A nanobody against an FeS cluster biogenesis domain-containing protein

The surface this nanobody covers is a patch of strands and adjoining loops, where exposed backbone runs beside leucine and phenylalanine side chains. It belongs to the target, an FeS cluster biogenesis domain-containing protein from Micrococcales.

Target sequence: MLTLTENASTAVRDLTSRAGLPDSGGLRIAESEQQLGSFELALVPEAVPGDEVIDSSGATVFVSQQTSTLLSDLTLDADPSATGSPGFTLAPQQG

Starting nanobody: QVQLQESGGGLVQAGGSLRLSCAASGRTDSLNRMAWFRQTPGKEREFVAAIQLEYGLILYADSVKGRLTISRGNAKNTVSLQMNVLKPDDTAVYYCAAEDFSDIGEYDYWGQGTQVTVSS

Modelled complex:
Amino acid sequence: MLTLTENASTAVRDLTSRAGLPDSGGLRIAESEQQLGSFELALVPEAVPGDEVIDSSGATVFVSQQTSTLLSDLTLDADPSATGSPGFTLAPQQG
Amino acid sequence: QVQLQESGGGLVQAGGSLRLSCAASGRTDSLNRMAWFRQTPGKEREFVAAIQLEYGLILYADSVKGRLTISRGNAKNTVSLQMNVLKPDDTAVYYCAAEDFSDIGEYDYWGQGTQVTVSS
């Protein structure tokens, strides 16, 4: 299962709050339809049916069903210094 | 140790399209992410888009989402920026940047930039 660092959880909470999303909303990660093997991020007001739902420290992340196994050994991190959009990055899970 | 070379800039009318490319050469095996930034005179450099080379995680600035598309190119350590429905506000020097795994969170390598000019 994809995990989040504290920086990533903070970034997701910030983004969802600033976007005015309902409590059911969060950050969605899905494989790009136009670029196989790439992943896109979107803020959504609710999960898509079949999404994996990851709750971490009050942050909600949705992973599309097709994408879930591809990310299962990874951690989502964020660089809070990124301007405009947080600098989200994927890395292998520790341990 | 890493050189970045942008290409594809130019003059285009509003509503038009351009495709920028950036190729990394040198000791590129430790690059984590490549990105596009842009800058207009008198303003701070603005993030546009990035892609993590190994995992394909794509990030966009809110101001460009839906119109600009970053992708990995056909050649290793090459990225492209497809720019559609261009507006005069997109006029800027576009810089390619690269992040090394040894220094996550920082873009240590920068290209010389390519001018994009969008006329009304």

Nothing here is measured: structures and outcomes alike are computed predictions. Numbering is sequential along each chain and follows no antibody scheme.

The binder starts out touching the target mainly through CDR2, its second complementarity-determining region. Binder Gly56 and Ile58 pair their backbones with target Phe39, while binder Tyr55, Leu57 and Leu59 cover nonpolar side chains. Each round alters the working design, the best so far, and is judged against it. Substitutions are discarded unless said to be kept.

Under p.Tyr55Ser/p.Leu59Ala, interaction with the target is predicted to be disfavoured. Binder Tyr55 rests against target Leu74 and Leu90, but serine reaches only Leu90. Binder Ala59 touches target Pro86 in place of Leu41 and Phe88. Both side chains shrink, which probably leaves nonpolar surface uncovered.

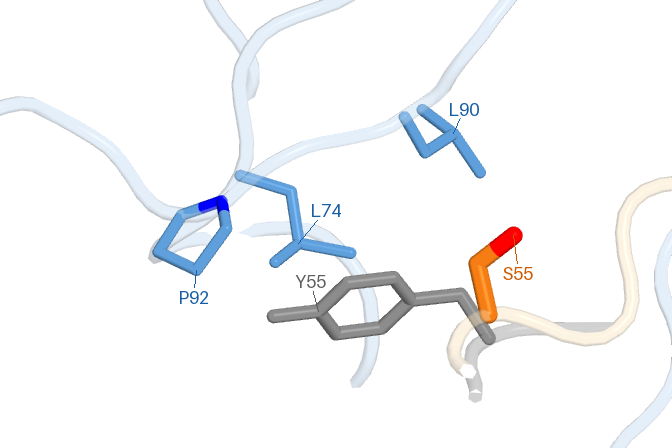
Binder p.Tyr55Ser beside target Leu74, Leu90 and Pro92, with the old side chain gray, the new one orange and target residues blue. These views use one predicted model apiece and draw its polar contacts as dashes; the discussion ignores those that don't recur across predictions.

The modelled interaction between the target and the p.Arg33Leu/p.Leu57Asn variant suffers badly. Beforehand, Arg33 in CDR1 hydrogen-bonds to the backbone of target Phe88, and binder Leu57 nestles among target Leu41, Phe88, Thr89 and Leu90. The variant cannot be placed reliably, so its contacts are unknown. Burying a polar amide among those greasy residues may be costly.

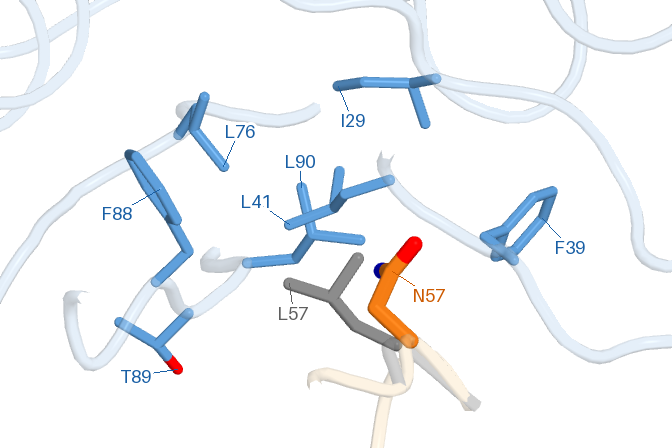
Binder p.Leu57Asn, overlaid on the earlier pose, among target Leu41, Phe88 and Leu90.

The forecast for p.Asn32Arg/p.Tyr55Phe is a probable wash. Asn32 in CDR1 only grazes target Thr89, whereas arginine forms a salt bridge with target Asp79, as binder Arg33 now does too. Binder Phe55 keeps the tyrosine's contacts and adds target Pro92. However, binder Glu99 now lies near the like-charged Asp79, which may offset these gains.

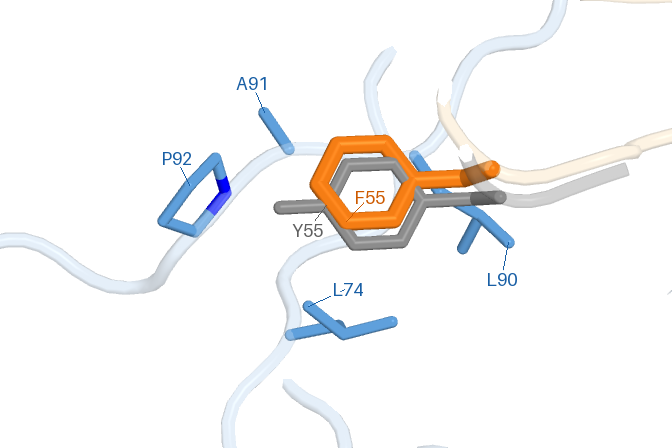
Binder p.Tyr55Phe beside target Leu74, Leu90 and Pro92.

The computed verdict on p.Arg33Gln/p.Ile58Ser is reduced binding. Binder Gln33 leans on target Thr89 instead of bonding to the Phe88 backbone. Binder Ser58 pairs with the backbone of target Phe39 and Leu41 but gives up isoleucine's packing against Ser38 and Glu40. Added hydrogen bonds need not pay for lost contacts, since polar groups must shed water to form them.

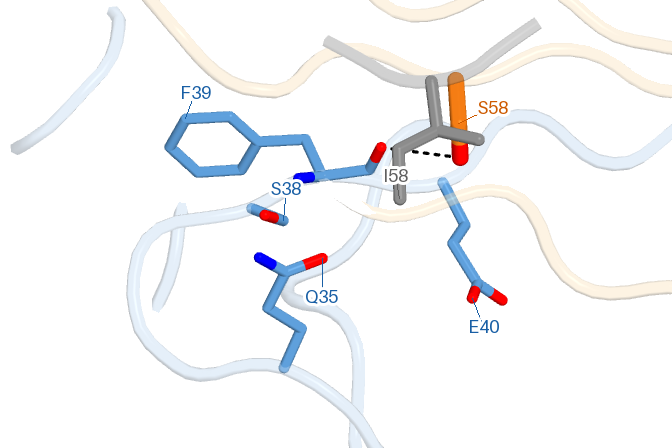
Binder p.Ile58Ser beside target Ser38, Phe39 and Glu40.

It seems that p.Arg33Pro/p.Tyr55Gln is highly unfavourable to predicted binding. No dependable arrangement of the complex emerges. Proline cannot reproduce the hydrogen bond from binder Arg33 to target Phe88, and glutamine is probably a poor substitute for a ring lying against target Leu74 and Leu90.

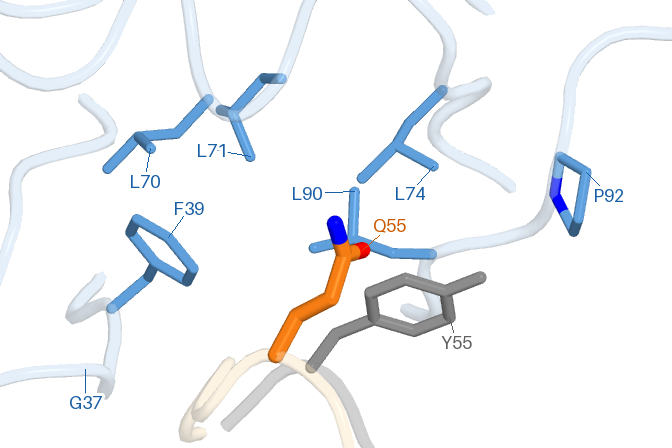
Binder p.Tyr55Gln, overlaid on the earlier pose, near target Leu74 and Leu90.

Assessed against the target, the p.Gln52Ile/p.Leu59Ile variant is expected to bind far less strongly than the working design. Its position on the target is uncertain. Gln52 in CDR2 hydrogen-bonds to the backbone of target Leu90, which an isoleucine side chain cannot do. At binder position 59, branching closer to the backbone may also spoil the fit against target Leu41 and Phe88.

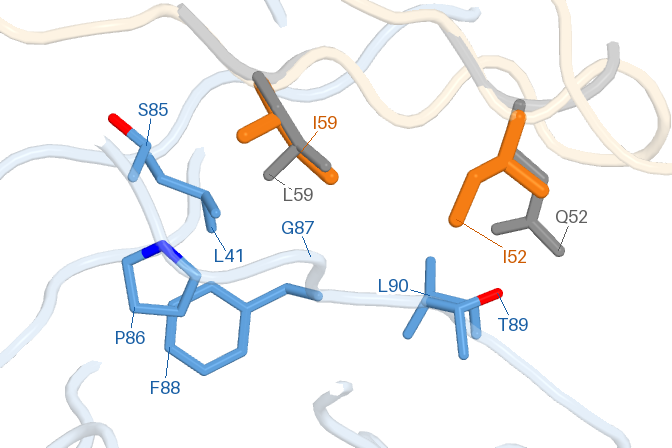
Binder p.Gln52Ile/p.Leu59Ile, overlaid on the earlier pose, near target Leu41, Phe88 and Leu90.

Under p.Gln52Met/p.Gly105Val, the modelled interaction is strongly disfavoured. There is no trustworthy pose to inspect. Methionine is about as long as glutamine but lacks an amide to offer the backbone of target Leu90. Valine adds bulk and stiffness where Gly105, in CDR3, just brushes target Asp79. Either change could be responsible.

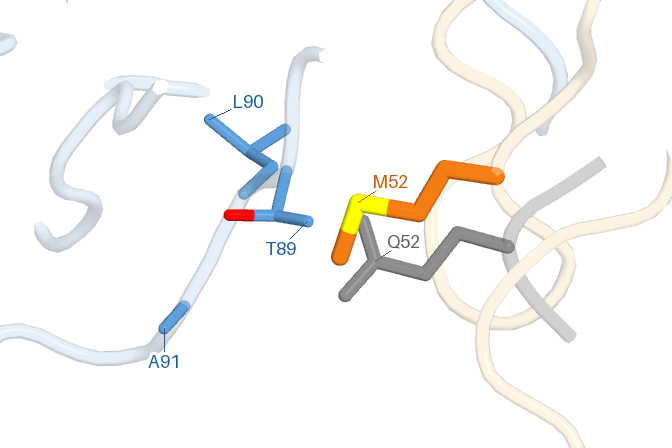
Binder p.Gln52Met beside target Thr89, Leu90 and Ala91.

The predicted interaction of the p.Arg33Trp/p.Ile58Gln variant suffers severely. Its new contacts cannot be assigned with confidence. A bulky ring replaces the arginine that bonds to target Phe88, and a polar side chain replaces the isoleucine lying over target Ser38 and Glu40, so both sites are plausibly disturbed.

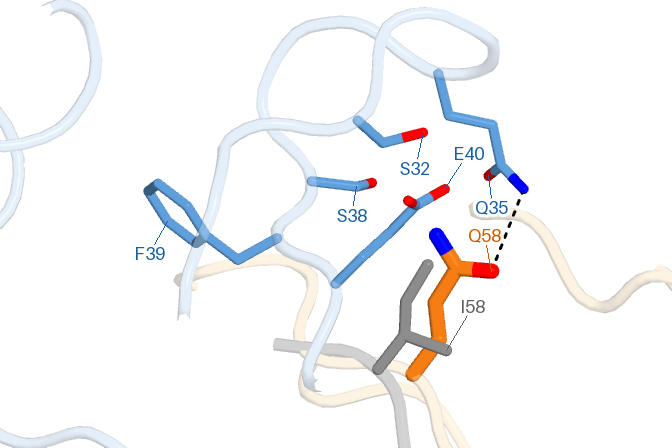
Binder p.Ile58Gln beside target Ser38, Phe39 and Glu40.

For p.Ile58Arg/p.Leu59Tyr, the prediction is a probable impairment, and a large one. Arginine might look like a partner for target Glu40, which binder Ile58 touches, yet no convincing complex results. Tyrosine may also bring its hydroxyl into the nonpolar site that binder Leu59 occupies against target Leu41 and Phe88.

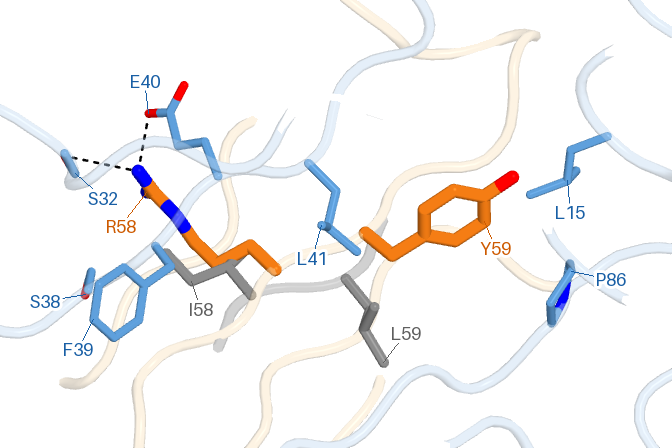
Binder p.Ile58Arg/p.Leu59Tyr near target Leu15, Glu40 and Leu41.

The computed verdict on p.Gly56Leu/p.Leu59Trp is improved binding. Binder Leu56 retains glycine's backbone bond with target Phe39 and adds packing against Ser38. Where binder Leu59 meets target Leu41 and Phe88, tryptophan spans Leu15, Leu27, Leu41 and Pro86. The broader nonpolar cover seems to outweigh the losses, which include the bond from framework Arg72 to target Gly37. Both substitutions enter the working design, their contributions unseparated.

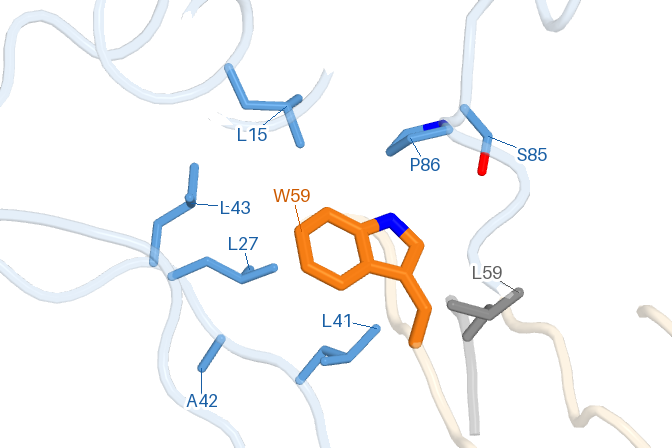
Binder p.Leu59Trp among target Leu15, Leu27, Leu41 and Pro86.

Placed in this working design, p.Asn32Asp/p.Ile58Pro appears very unfavourable to predicted binding. Binder Ile58 by now pairs with the backbone of target Phe39 and Leu41. Proline, which has no backbone NH to donate, loses that pairing and merely rests on Phe39, a likely cause of the drop. Binder Asp32, like asparagine, scarcely reaches target Thr89.

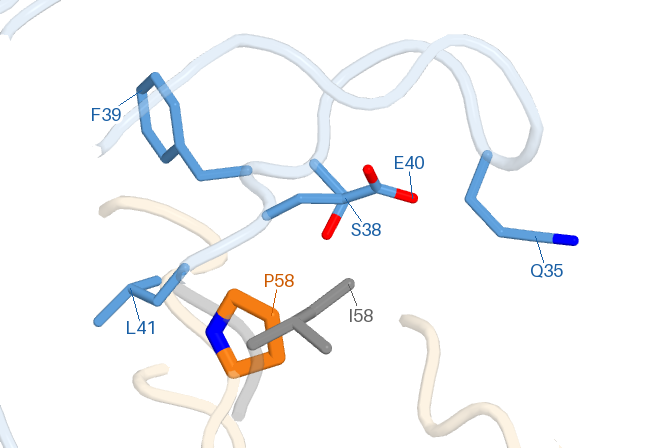
Binder p.Ile58Pro beside target Phe39, Glu40 and Leu41.

The p.Ile58Leu/p.Ile104Arg variant is expected to bind the target more strongly than the working design does. Binder Leu58 preserves the backbone pairing and extends its packing from target Glu40 to Ser38 and Phe39. In CDR3, Ile104 simply lies against target Asp79, whereas arginine forms salt bridges with Asp77 and Asp79 and touches Thr89. Positive charge plausibly suits this acidic patch. Both substitutions are kept.

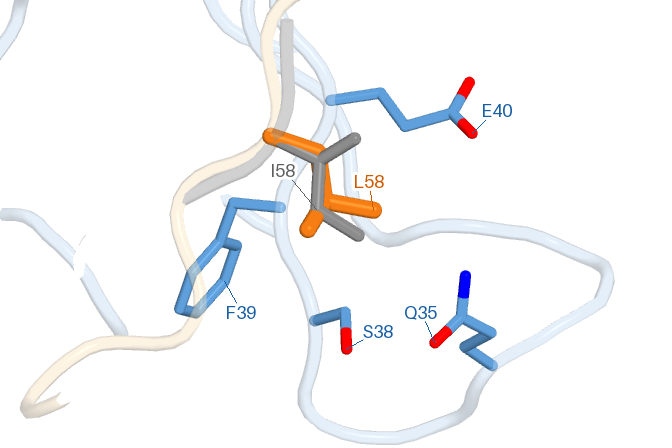
Binder p.Ile58Leu beside target Ser38, Phe39 and Glu40.

Under p.Asn32Phe/p.Arg104His, interaction is predicted to be disfavoured. Binder Phe32 turns a glancing contact with target Thr89 into packing, but binder His104 has no lasting hold on the target. Histidine is shorter than arginine and mostly neutral, so the lost salt bridges to target Asp77 and Asp79 offer a likely explanation.

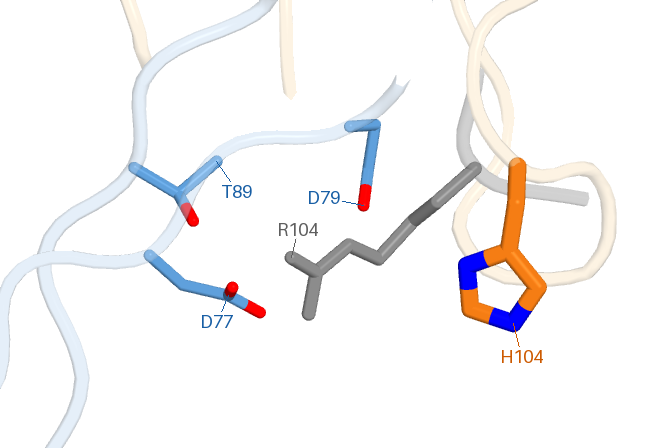
Binder p.Arg104His near target Asp77, Asp79 and Thr89.

With p.Arg33Asn/p.Leu57Phe, the modelled interaction suffers. Binder Asn33 still bonds to target Phe88 but lacks arginine's bonds to Gly87 and Thr89. Binder Phe57 gains target Leu71 while leaving Phe88 and Thr89. Binder Gln52 also loses its bond to target Leu90, and binder Arg104 its bridge to target Asp79, suggesting that this whole side of the interface loosens.

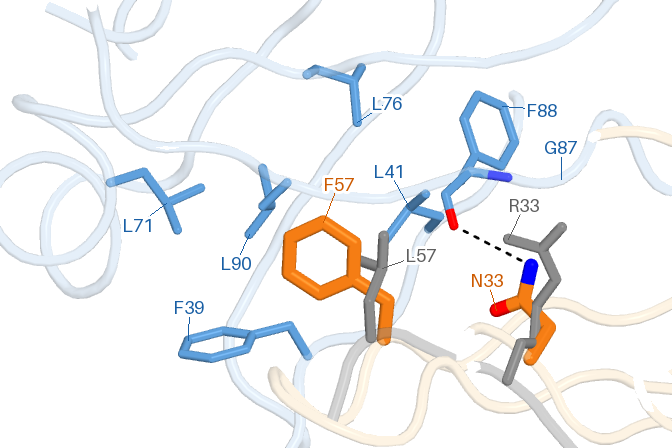
Binder p.Arg33Asn/p.Leu57Phe among target Leu71, Gly87, Phe88 and Leu90.

The forecast for p.Leu57Tyr/p.Gly105Asn is a probable severe impairment. The variant finds no reliable placement. Binder Leu57 is enclosed by target Phe39, Leu41, Phe88, Thr89 and Leu90, where a larger ring with a hydroxyl may fit poorly. Asparagine could also crowd the spot where binder Gly105 skims target Asp79 through Ala82.

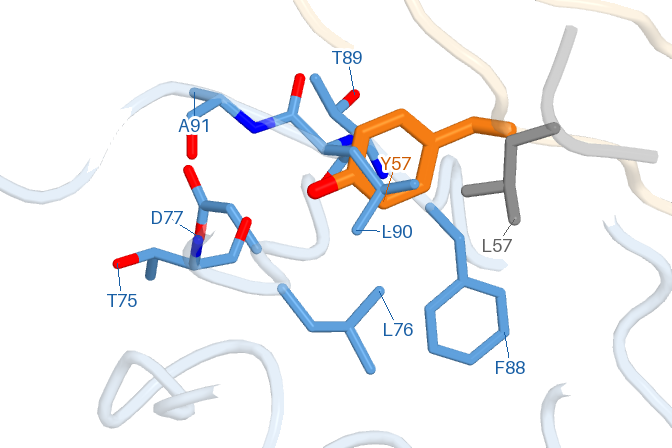
Binder p.Leu57Tyr, overlaid on the earlier pose, near target Leu76, Phe88 and Leu90.

The computed verdict on p.Tyr55Leu/p.Leu58Thr is greatly reduced binding. The new geometry is too uncertain to read. Leucine is nonpolar but may not cover target Leu74 and Leu90 as a flat ring does, while threonine offers less surface than binder Leu58 to target Ser38, Phe39 and Glu40.

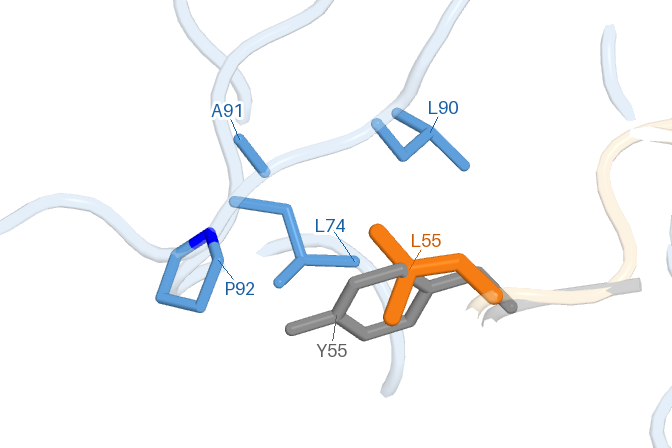
Binder p.Tyr55Leu beside target Leu74, Leu90 and Pro92.

It seems that p.Tyr55Met/p.Glu99Lys is unfavourable to predicted binding. Replacing Glu99 in CDR3 removes a negative charge near target Asp79, but lysine hardly touches that residue. Meanwhile binder Met55 keeps target Leu90 and loses Leu74, and binder Leu58 stops packing against target Phe39. The lost packing may outweigh any electrostatic relief.

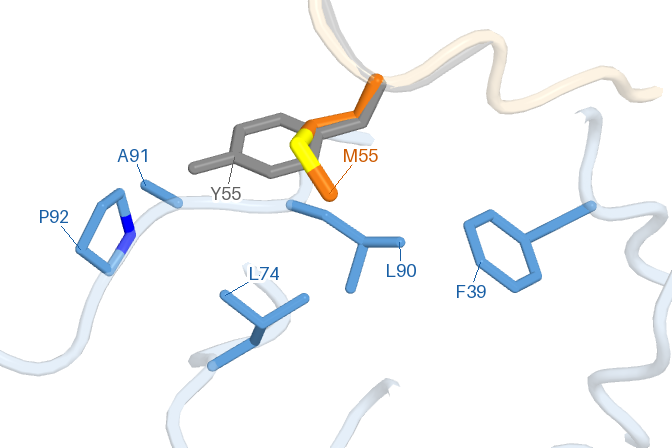
Binder p.Tyr55Met beside target Phe39, Leu74 and Leu90.

The p.Leu56Ile/p.Gly105Thr variant is expected to bind less strongly than the working design. Binder Ile56 meets target Ser38 and Phe39 just as leucine does, and binder Thr105, like glycine, stays at the fringe near target Asp79. Packing against target Glu40 passes from binder Leu58 to Tyr60. These contacts do not clearly explain the decline.

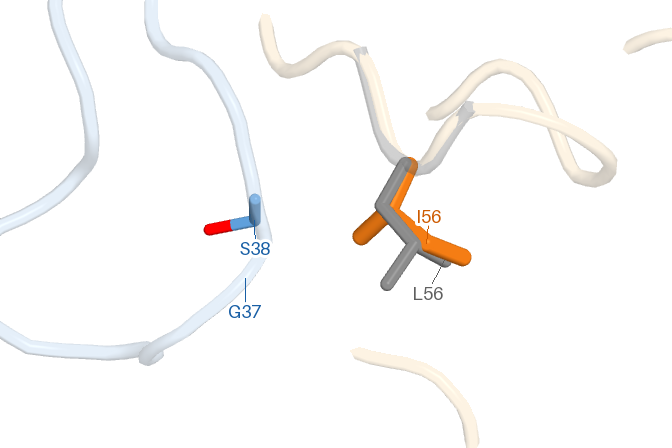
Binder p.Leu56Ile beside target Gly37 and Ser38.

Under p.Asn32Arg/p.Tyr107Phe, interaction is predicted to be favoured. Binder Arg32 exchanges asparagine's faint contact with target Thr89 for a salt bridge to Asp79, while binder Arg33 loses its bond to target Phe88 and settles against Thr89. In CDR3, Tyr107 only brushes target Thr83, and phenylalanine makes no persistent contact. The bridge is a tempting explanation, but it also forms with p.Asn32Arg/p.Tyr55Phe, to no net benefit, so the partner substitution or the surrounding design probably matters. Both substitutions are kept.

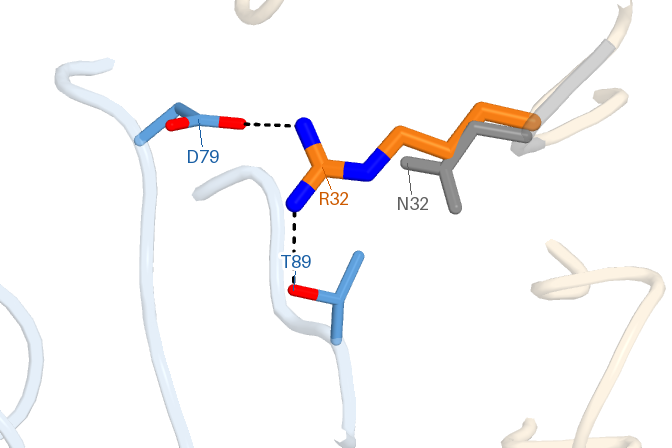
Binder p.Asn32Arg beside target Asp79 and Thr89.

The best design overall carries p.Asn32Arg/p.Gly56Leu/p.Ile58Leu/p.Leu59Trp/p.Ile104Arg/p.Tyr107Phe. It is predicted to bind far better than the starting nanobody, and its interface is modelled with confidence.

Final nanobody: QVQLQESGGGLVQAGGSLRLSCAASGRTDSLRRMAWFRQTPGKEREFVAAIQLEYLLLWYADSVKGRLTISRGNAKNTVSLQMNVLKPDDTAVYYCAAEDFSDRGEFDYWGQGTQVTVSS

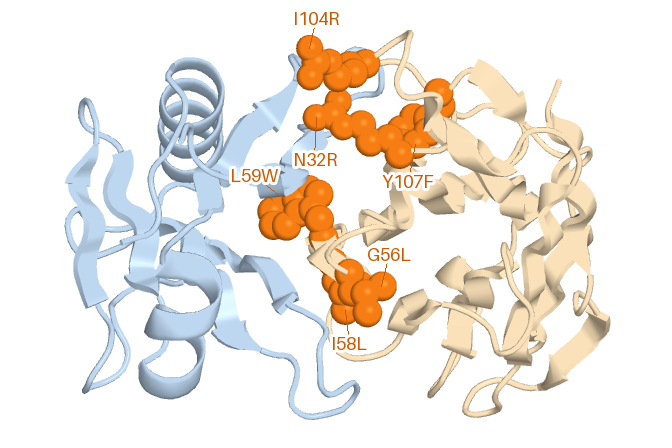
The whole final complex, with the target pale blue, the binder pale orange and side chains that differ from the start as orange spheres.

The predictions favour a binder whose CDR2 pairs with the backbone of target Phe39 and Leu41 while covering the nonpolar surface alongside. That means an aromatic ring at binder position 55, leucines at 56, 57 and 58, and tryptophan at 59 reaching target Leu15 and Leu27. They also favour retaining binder Gln52 and Arg33 along the target strand from Gly87 to Leu90. Near target Asp79, they prefer arginines at binder positions 32 and 104; in the final complex, Arg32 makes the salt bridge and Arg104 packs against the same residue.

Variants are predicted to fare worse when they put proline or a polar residue at binder position 58, a polar or aromatic residue at 57, or a non-aromatic residue at 55, or when they replace Arg33, Gln52 or Gly105. Because every substitution is tried with a partner, these preferences are inferences from pairs of changes.